What a Bacterial HTH HxlR-Type Domain Asks of a Helical Minibinder

The most distinctive residue at this site is a proline, and it comes doubled: two sit side by side in a loop of the target, a rigid and largely nonpolar landmark. The target is a bacterial HTH hxlR-type domain-containing protein, from a family known for DNA-binding transcription regulators.

Target sequence: MVNEAADDSEICCPSRLVLDRIGDKWSVLIVLNLGDGPKRFSELRGVLHHVTPKVLTYTLRGMERDGLLTRTVFAEVPPRVEYELTPLGHSLRPVMEPITTWAEEHVDEVLSLRKAHDTRSADEFAG

Those prolines are Pro78 and Pro79. Near them lay Val73, Val81 and Tyr83 on strands, while target helices supplied Phe41, Pro53, Thr57 and several basic residues, among them Arg45 and Arg61. The binder was a 65-residue minibinder that met this surface mostly with its first helix, helped by its second.

Starting binder: MEEIENMSQDEKEDYAIYIYYTIEEKAEKNDKGKEILEKGLKILEKGEIEDEELYEFVEEYKKLQ

Every structure here, and every claim about binding, was computed by a prediction model; none was measured at the bench. Each variant was compared with the incumbent, the best design so far.

1. We began with Y18D, on the binder's first helix. The predicted outcome of Y18D was a large loss of binding to the target. Tyr18 had packed against the target's Val73, Pro79 and Val81. The model could not place Asp18 with confidence, so its contacts are unknown. A small, charged side chain probably suited that nonpolar patch poorly. The starting design remained the incumbent.

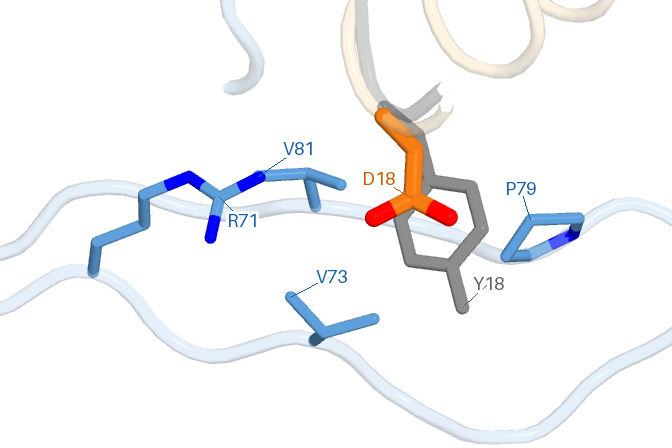
Close-up of Y18D, with the old side chain in gray, the new one in orange, and the target's Arg71, Val73, Pro79 and Val81 in blue. In every panel, a dashed line is a polar contact in that particular model; only those that persist from model to model count as bonds in the text.

2. Next came E2G/D14N, pairing a loop position with one on the first helix. Predicted binding of the target by this binder after E2G/D14N deteriorated. Glu2 had no steady contact, and neither did Gly2. Asp14 had formed a salt bridge with the target's Arg40 and hydrogen bonds to Ser42's side chain and backbone; Asn14 kept only a hydrogen bond to Ser42. Asparagine carries no charge to pair with arginine, a likely part of the loss, though the substitutions were not separated. Elsewhere, binder Glu25 gained a salt bridge with Arg71. The incumbent stayed.

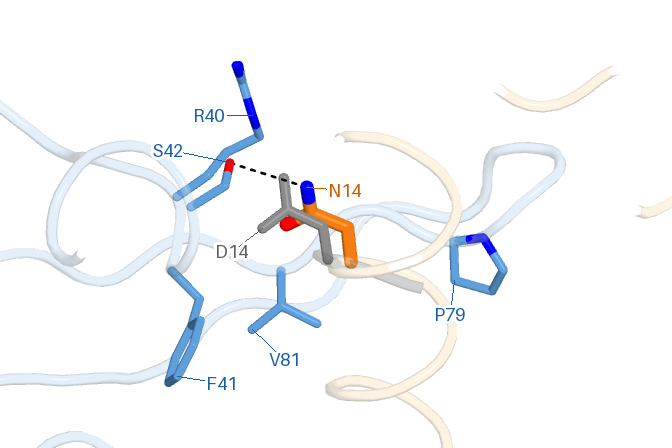
Close-up of D14N, with the target's Arg40, Phe41, Ser42, Pro79 and Val81 drawn.

3. The third variant was N6G/I17M, again a loop position plus one on the first helix. Predicted affinity for the N6G/I17M variant went up. Residue 6 had no steady contact before or after. Ile17 had packed on the target's Phe41; Met17 reached both Phe41 and Thr57, perhaps because methionine is longer and more flexible. Nearby, binder Tyr21 gained a hydrogen bond to Glu64 but stopped packing on Thr57. We could not say which substitution helped. Both were carried forward in a new incumbent.

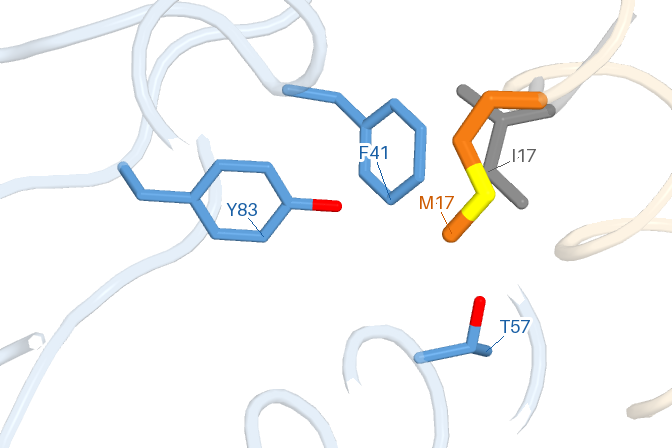
Close-up of I17M, with the target's Phe41, Thr57 and Tyr83 drawn.

4. We then tried D10N, near the start of the first helix. Against the running best, D10N likely tied on binding. Asp10 had packed on the target's Ser42, and Asn10 did the same. The two side chains are nearly equal in size and both polar, so serine may simply have accepted either. The incumbent was unchanged.

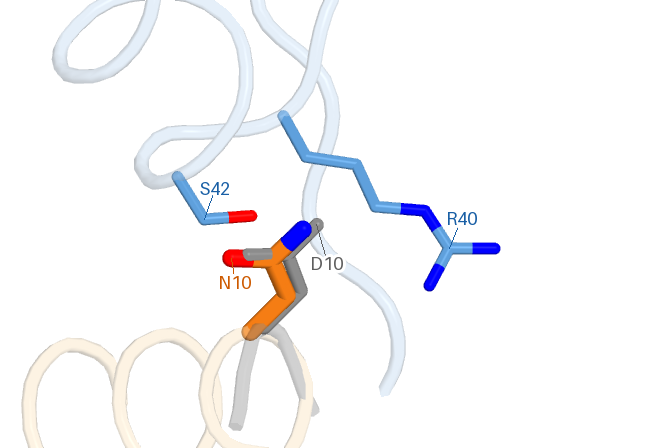
Close-up of D10N, with the target's Arg40 and Ser42 drawn.

5. Y15F followed, on the same helix. Relative to the running best, Y15F was predicted to weaken the association with the target. Tyr15 had packed on Pro78 and Pro79, and Phe15 still did. The substitution removed only a hydroxyl group, and the listed contacts do not show what that group had contributed. The incumbent stayed in place.

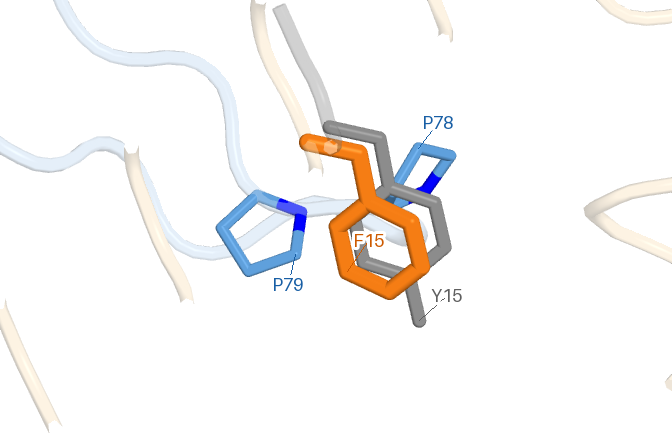
Close-up of Y15F, with the target's Pro78 and Pro79 drawn.

6. Y21Q came next, farther along the first helix. The predicted outcome of Y21Q was a gain in binding to the target. Tyr21 had packed on the target's Arg61 and Arg71 and hydrogen-bonded to Glu64. Gln21 instead formed hydrogen bonds to Thr57, Arg71 and Tyr83. A polar amide probably suited these polar neighbors. Binder Met17 also gained packing on Pro53, while Tyr20 lost its packing on Thr57. Y21Q was carried forward, giving us a new incumbent.

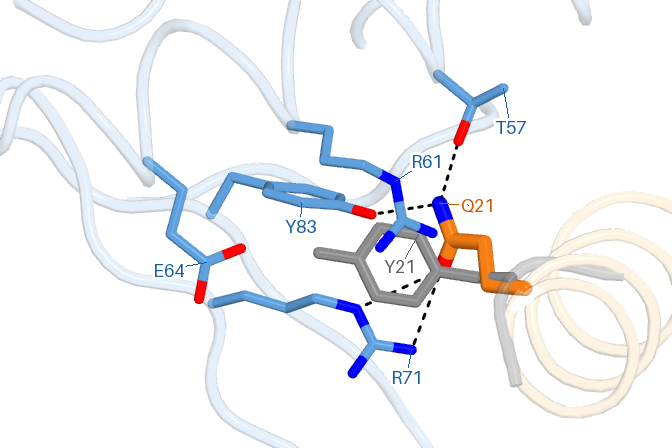
Close-up of Y21Q, with the target's Thr57, Arg61, Glu64, Arg71 and Tyr83 drawn.

7. M7F/E45L joined a loop position to one on the second helix. Predicted binding of the target by this binder after M7F/E45L deteriorated sharply. Yet Phe7 still packed on the target's Pro78, as Met7 had, and Leu45 still packed on Pro53, as Glu45 had. Around them, Met17 lost its contact with Thr57 while Gln21 gained packing there. Those shifts do not account for so large a drop, and the pair leaves its source open. The incumbent stood.

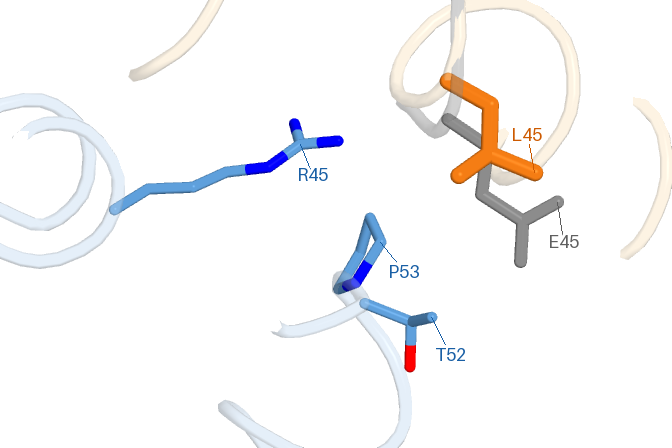
Close-up of E45L, with the target's Arg45, Thr52 and Pro53 drawn.

8. Y20E/L41Y changed the first and second helices together. Predicted affinity for the Y20E/L41Y variant went down, and by a wide margin. Tyr20 had made only marginal contact with the target's Thr57, and Glu20 made none that held. Leu41 had packed on Lys54; Tyr41 packed on Lys54 and Pro53. Meanwhile Met17 lost Pro53, Gln21 lost its hydrogen bond to Thr57, and Glu24 gained packing on Arg61. The bulkier Tyr41 may have disturbed its surroundings, but the pair cannot settle that. The incumbent held.

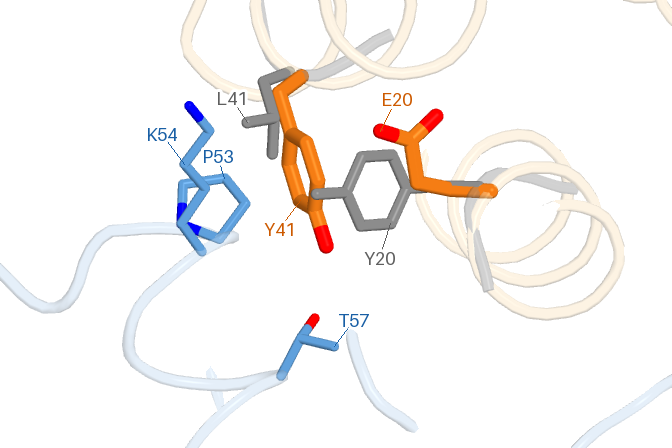
Close-up of Y20E/L41Y, with the target's Pro53, Lys54 and Thr57 drawn.

9. E45I tested the second-helix position by itself. Against the running best, E45I likely lost on binding, and heavily. Glu45 had packed on the target's Pro53; Ile45 had no steady contact. Other binder residues shifted too: Glu13 lost packing on Phe41, Met17 on Thr57 and Leu41 on Lys54, though Gln21 gained packing on Thr57. A nonpolar side chain appeared to be a poor replacement for glutamate here. We kept the incumbent.

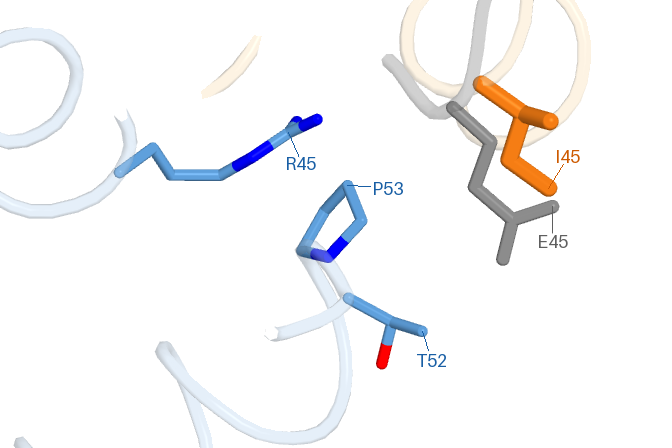
Close-up of E45I, with the target's Arg45, Thr52 and Pro53 drawn.

10. Y18D returned, now in a binder carrying Met17 and Gln21. Relative to the running best, Y18D was predicted to weaken the association with the target severely. Tyr18 had again packed on Val73, Pro79 and Val81, and again Asp18 could not be placed reliably. The altered neighbors did not rescue it, which fits the idea that this nonpolar patch disfavors a small acid. The incumbent remained.

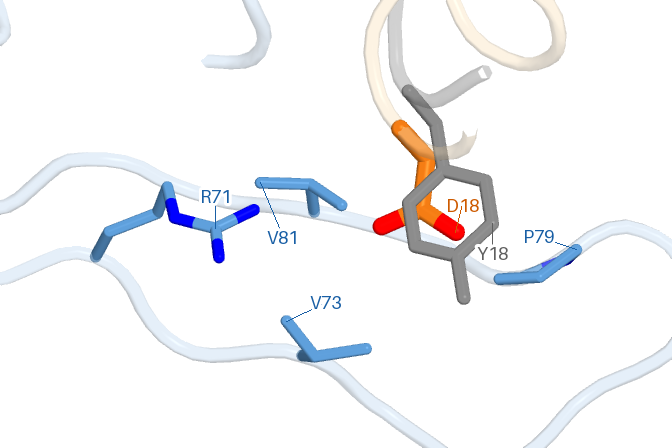
Close-up of Y18D in the later background, with the target's Arg71, Val73, Pro79 and Val81 drawn.

11. D10N/E25D put two substitutions on the first helix. The predicted outcome of D10N/E25D was a gain in binding to the target. Asn10 packed on the target's Ser42, just as Asp10 had. Glu25 had made only slight contact with Arg61, whereas Asp25 formed a salt bridge with it. That new charge pairing may have helped. D10N alone had tied earlier, but in a different background, so the credit is not settled. Both substitutions entered the new incumbent.

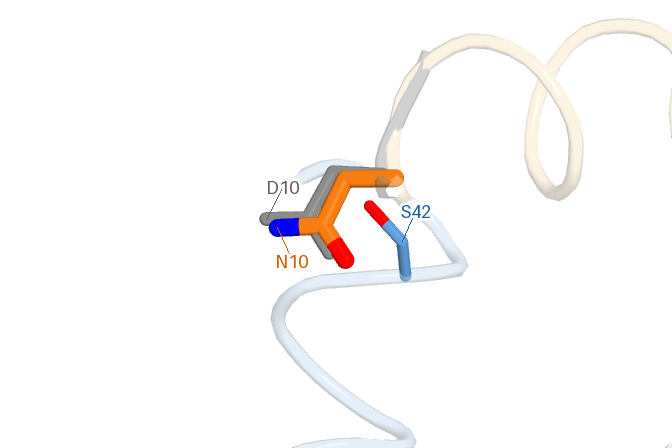
Close-up of D10N, with the target's Ser42 drawn.

12. E13Q/L37T came next, on the first and second helices. Predicted binding of the target by this binder after E13Q/L37T deteriorated. Glu13 had packed on the target's Phe41 and Ser42 and formed a salt bridge with Arg45; Gln13 kept only the packing on Phe41. Residue 37 had no steady contact either way. Losing the negative charge opposite Arg45 is a plausible cause, although the pair was never split. Smaller shifts ran both ways: Tyr20 and Gln21 gained packing on Thr57, while Asp14 lost it on Ser42 and Gln21 on Arg61. The incumbent stayed.

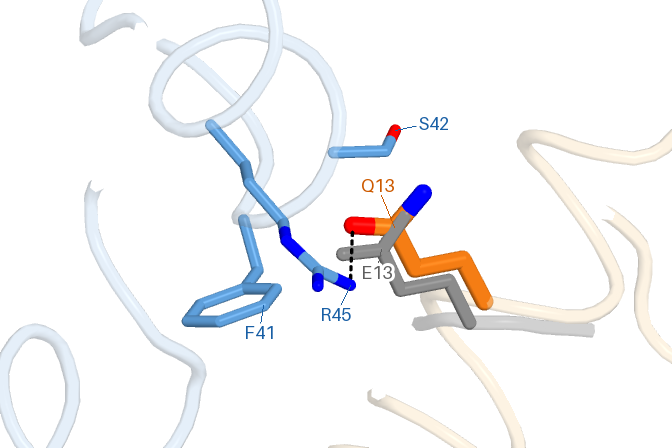
Close-up of E13Q, with the target's Phe41, Ser42 and Arg45 drawn.

13. G33A/E53D altered the second and third helices, away from the target. Predicted affinity for the G33A/E53D variant went down. Neither position had a steady target contact before or after. The one listed change was that Met17 no longer packed on Pro53, and nothing in the contacts explains how the substitutions led to that. The incumbent was retained.

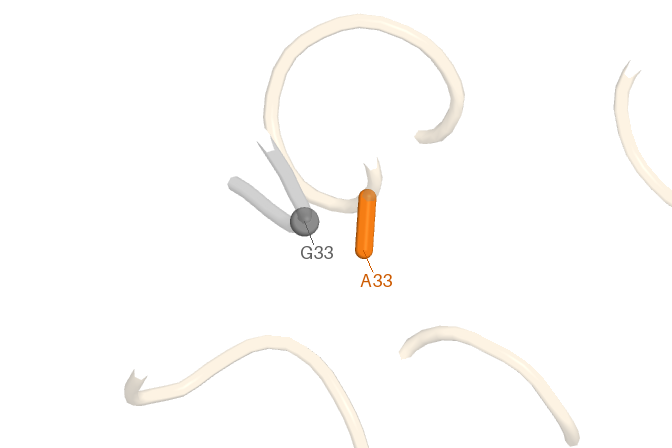
Close-up of G33A, with no target residue close enough to be drawn.

14. M7L/G47E changed two loop positions. Against the running best, M7L/G47E likely tied on binding. Leu7 packed on the target's Pro78 as Met7 had, and residue 47 had no steady contact in either form. Leucine and methionine are both nonpolar and similar in size, which may be why Pro78 accepted the exchange. The incumbent did not change.

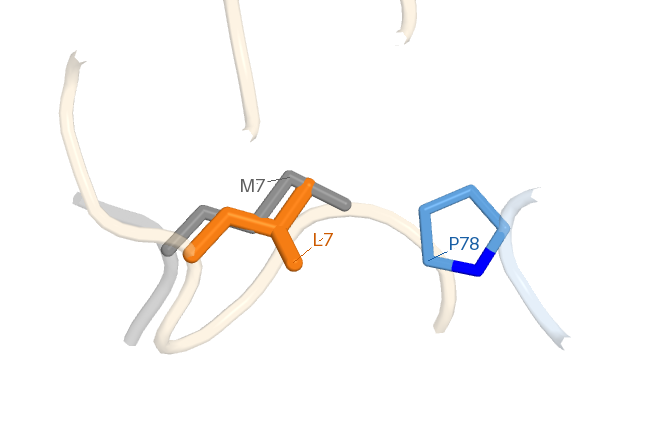
Close-up of M7L, with the target's Pro78 drawn.

15. M17Y/D25E went back to the first helix. Relative to the running best, M17Y/D25E was predicted to weaken the association with the target greatly. Met17 had packed on Phe41, Pro53 and Thr57; Tyr17 kept Phe41 and Thr57 and added a hydrogen bond to Tyr83, but lost Pro53. Glu25 only grazed Arg61 and Arg71, without Asp25's salt bridge. Tyr15 also lost Pro79, Tyr18 lost Val81, and Gln21 lost its hydrogen bond to Thr57. The bulk of Tyr17 may have displaced these neighbors, though the two effects remain entangled. The incumbent stood.

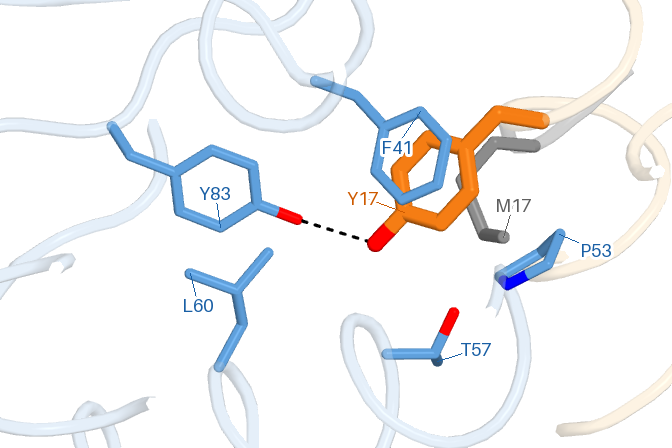
Close-up of M17Y, with the target's Phe41, Pro53, Thr57, Leu60 and Tyr83 drawn.

16. M7I/E45L paired the loop and second helix once more. The predicted outcome of M7I/E45L was a large loss of binding to the target. Ile7 lost the steady packing on Pro78 that Met7 had made, while Leu45 kept Glu45's contact with Pro53. Glu13 lost packing on Phe41, Met17 on Thr57 and Gln21 on Arg61, though Gln21 gained it on Thr57. Nonpolar residues at 45 again accompanied a steep fall, but Ile7 could share the blame. The incumbent remained.

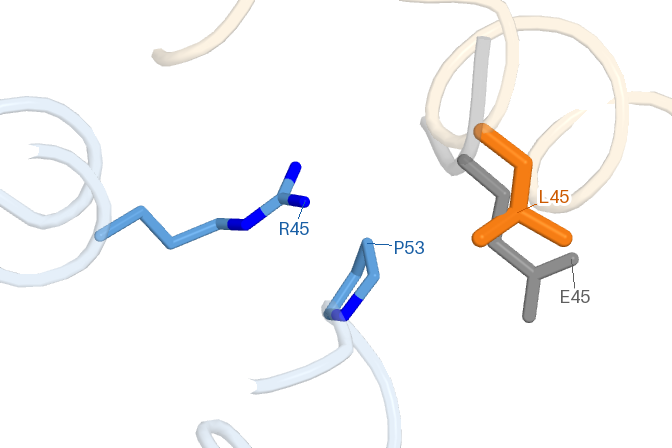
Close-up of E45L, with the target's Arg45 and Pro53 drawn.

17. L44M/E45Q changed adjacent residues on the second helix. Predicted binding of the target by this binder after L44M/E45Q remained comparable. Met44 preserved Leu44's packing on Pro53 and its backbone hydrogen bond to the target's Arg45. Gln45 packed on Thr52 as well as Pro53, and Leu41 gained packing on Pro53. Glutamine stays polar and close to glutamate in size, which may explain the tolerance. The incumbent was kept.

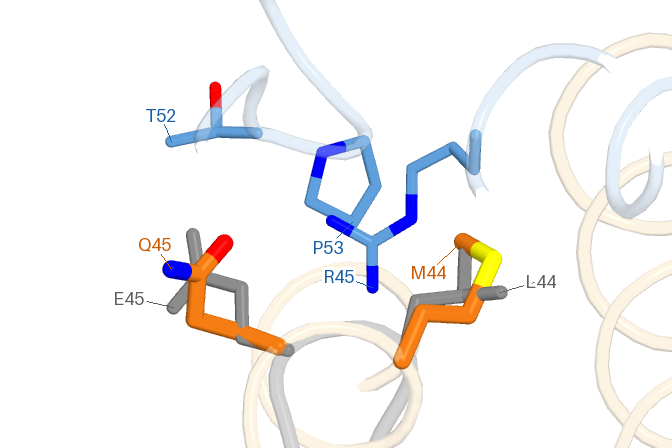
Close-up of L44M/E45Q, with the target's Arg45, Thr52 and Pro53 drawn.

The overall best was therefore the variant from the eleventh trial, carrying N6G, D10N, I17M, Y21Q and E25D. It was predicted to bind far better than the starting design.

Final binder: MEEIEGMSQNEKEDYAMYIYQTIEDKAEKNDKGKEILEKGLKILEKGEIEDEELYEFVEEYKKLQ

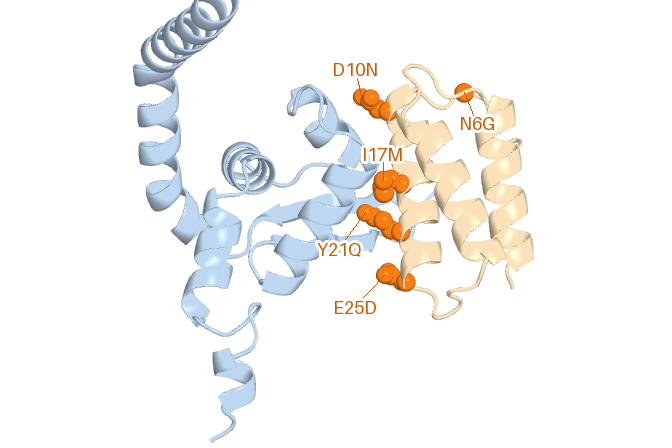
The whole final complex, with the target in pale blue, the binder in pale orange, and side chains that differ from the start as orange spheres.

What, then, does this target want? The predictions favor a first helix that carries most of the interface. At 18 they favor a large aromatic facing Val73, Pro79 and Val81; aspartate failed there twice. At 15, tyrosine looked better than phenylalanine beside the prolines, for reasons the contacts leave open.

The basic residues call for acids: Asp14 toward Arg40, Glu13 toward Arg45, and Glu24 and Asp25 toward Arg61. Neutralizing 13 or 14 coincided with losses, but each time alongside another substitution. Position 10 tolerated aspartate or asparagine.

Position 21 favored glutamine, whose polar side chain suited Thr57, Arg71 and Tyr83. Position 17 seemed to prefer flexible methionine to isoleucine or bulky tyrosine, though neither comparison was isolated. At 7, methionine or leucine appeared suitable against Pro78.

On the second helix, the predictions favor leucine or methionine at 44 and glutamate or glutamine at 45, near Pro53. Isoleucine at 45 was costly by itself, and leucine there fell steeply in both pairs that included it. Finally, positions without target contacts are not automatically free to change: G33A/E53D was predicted to cost binding without touching the target at all.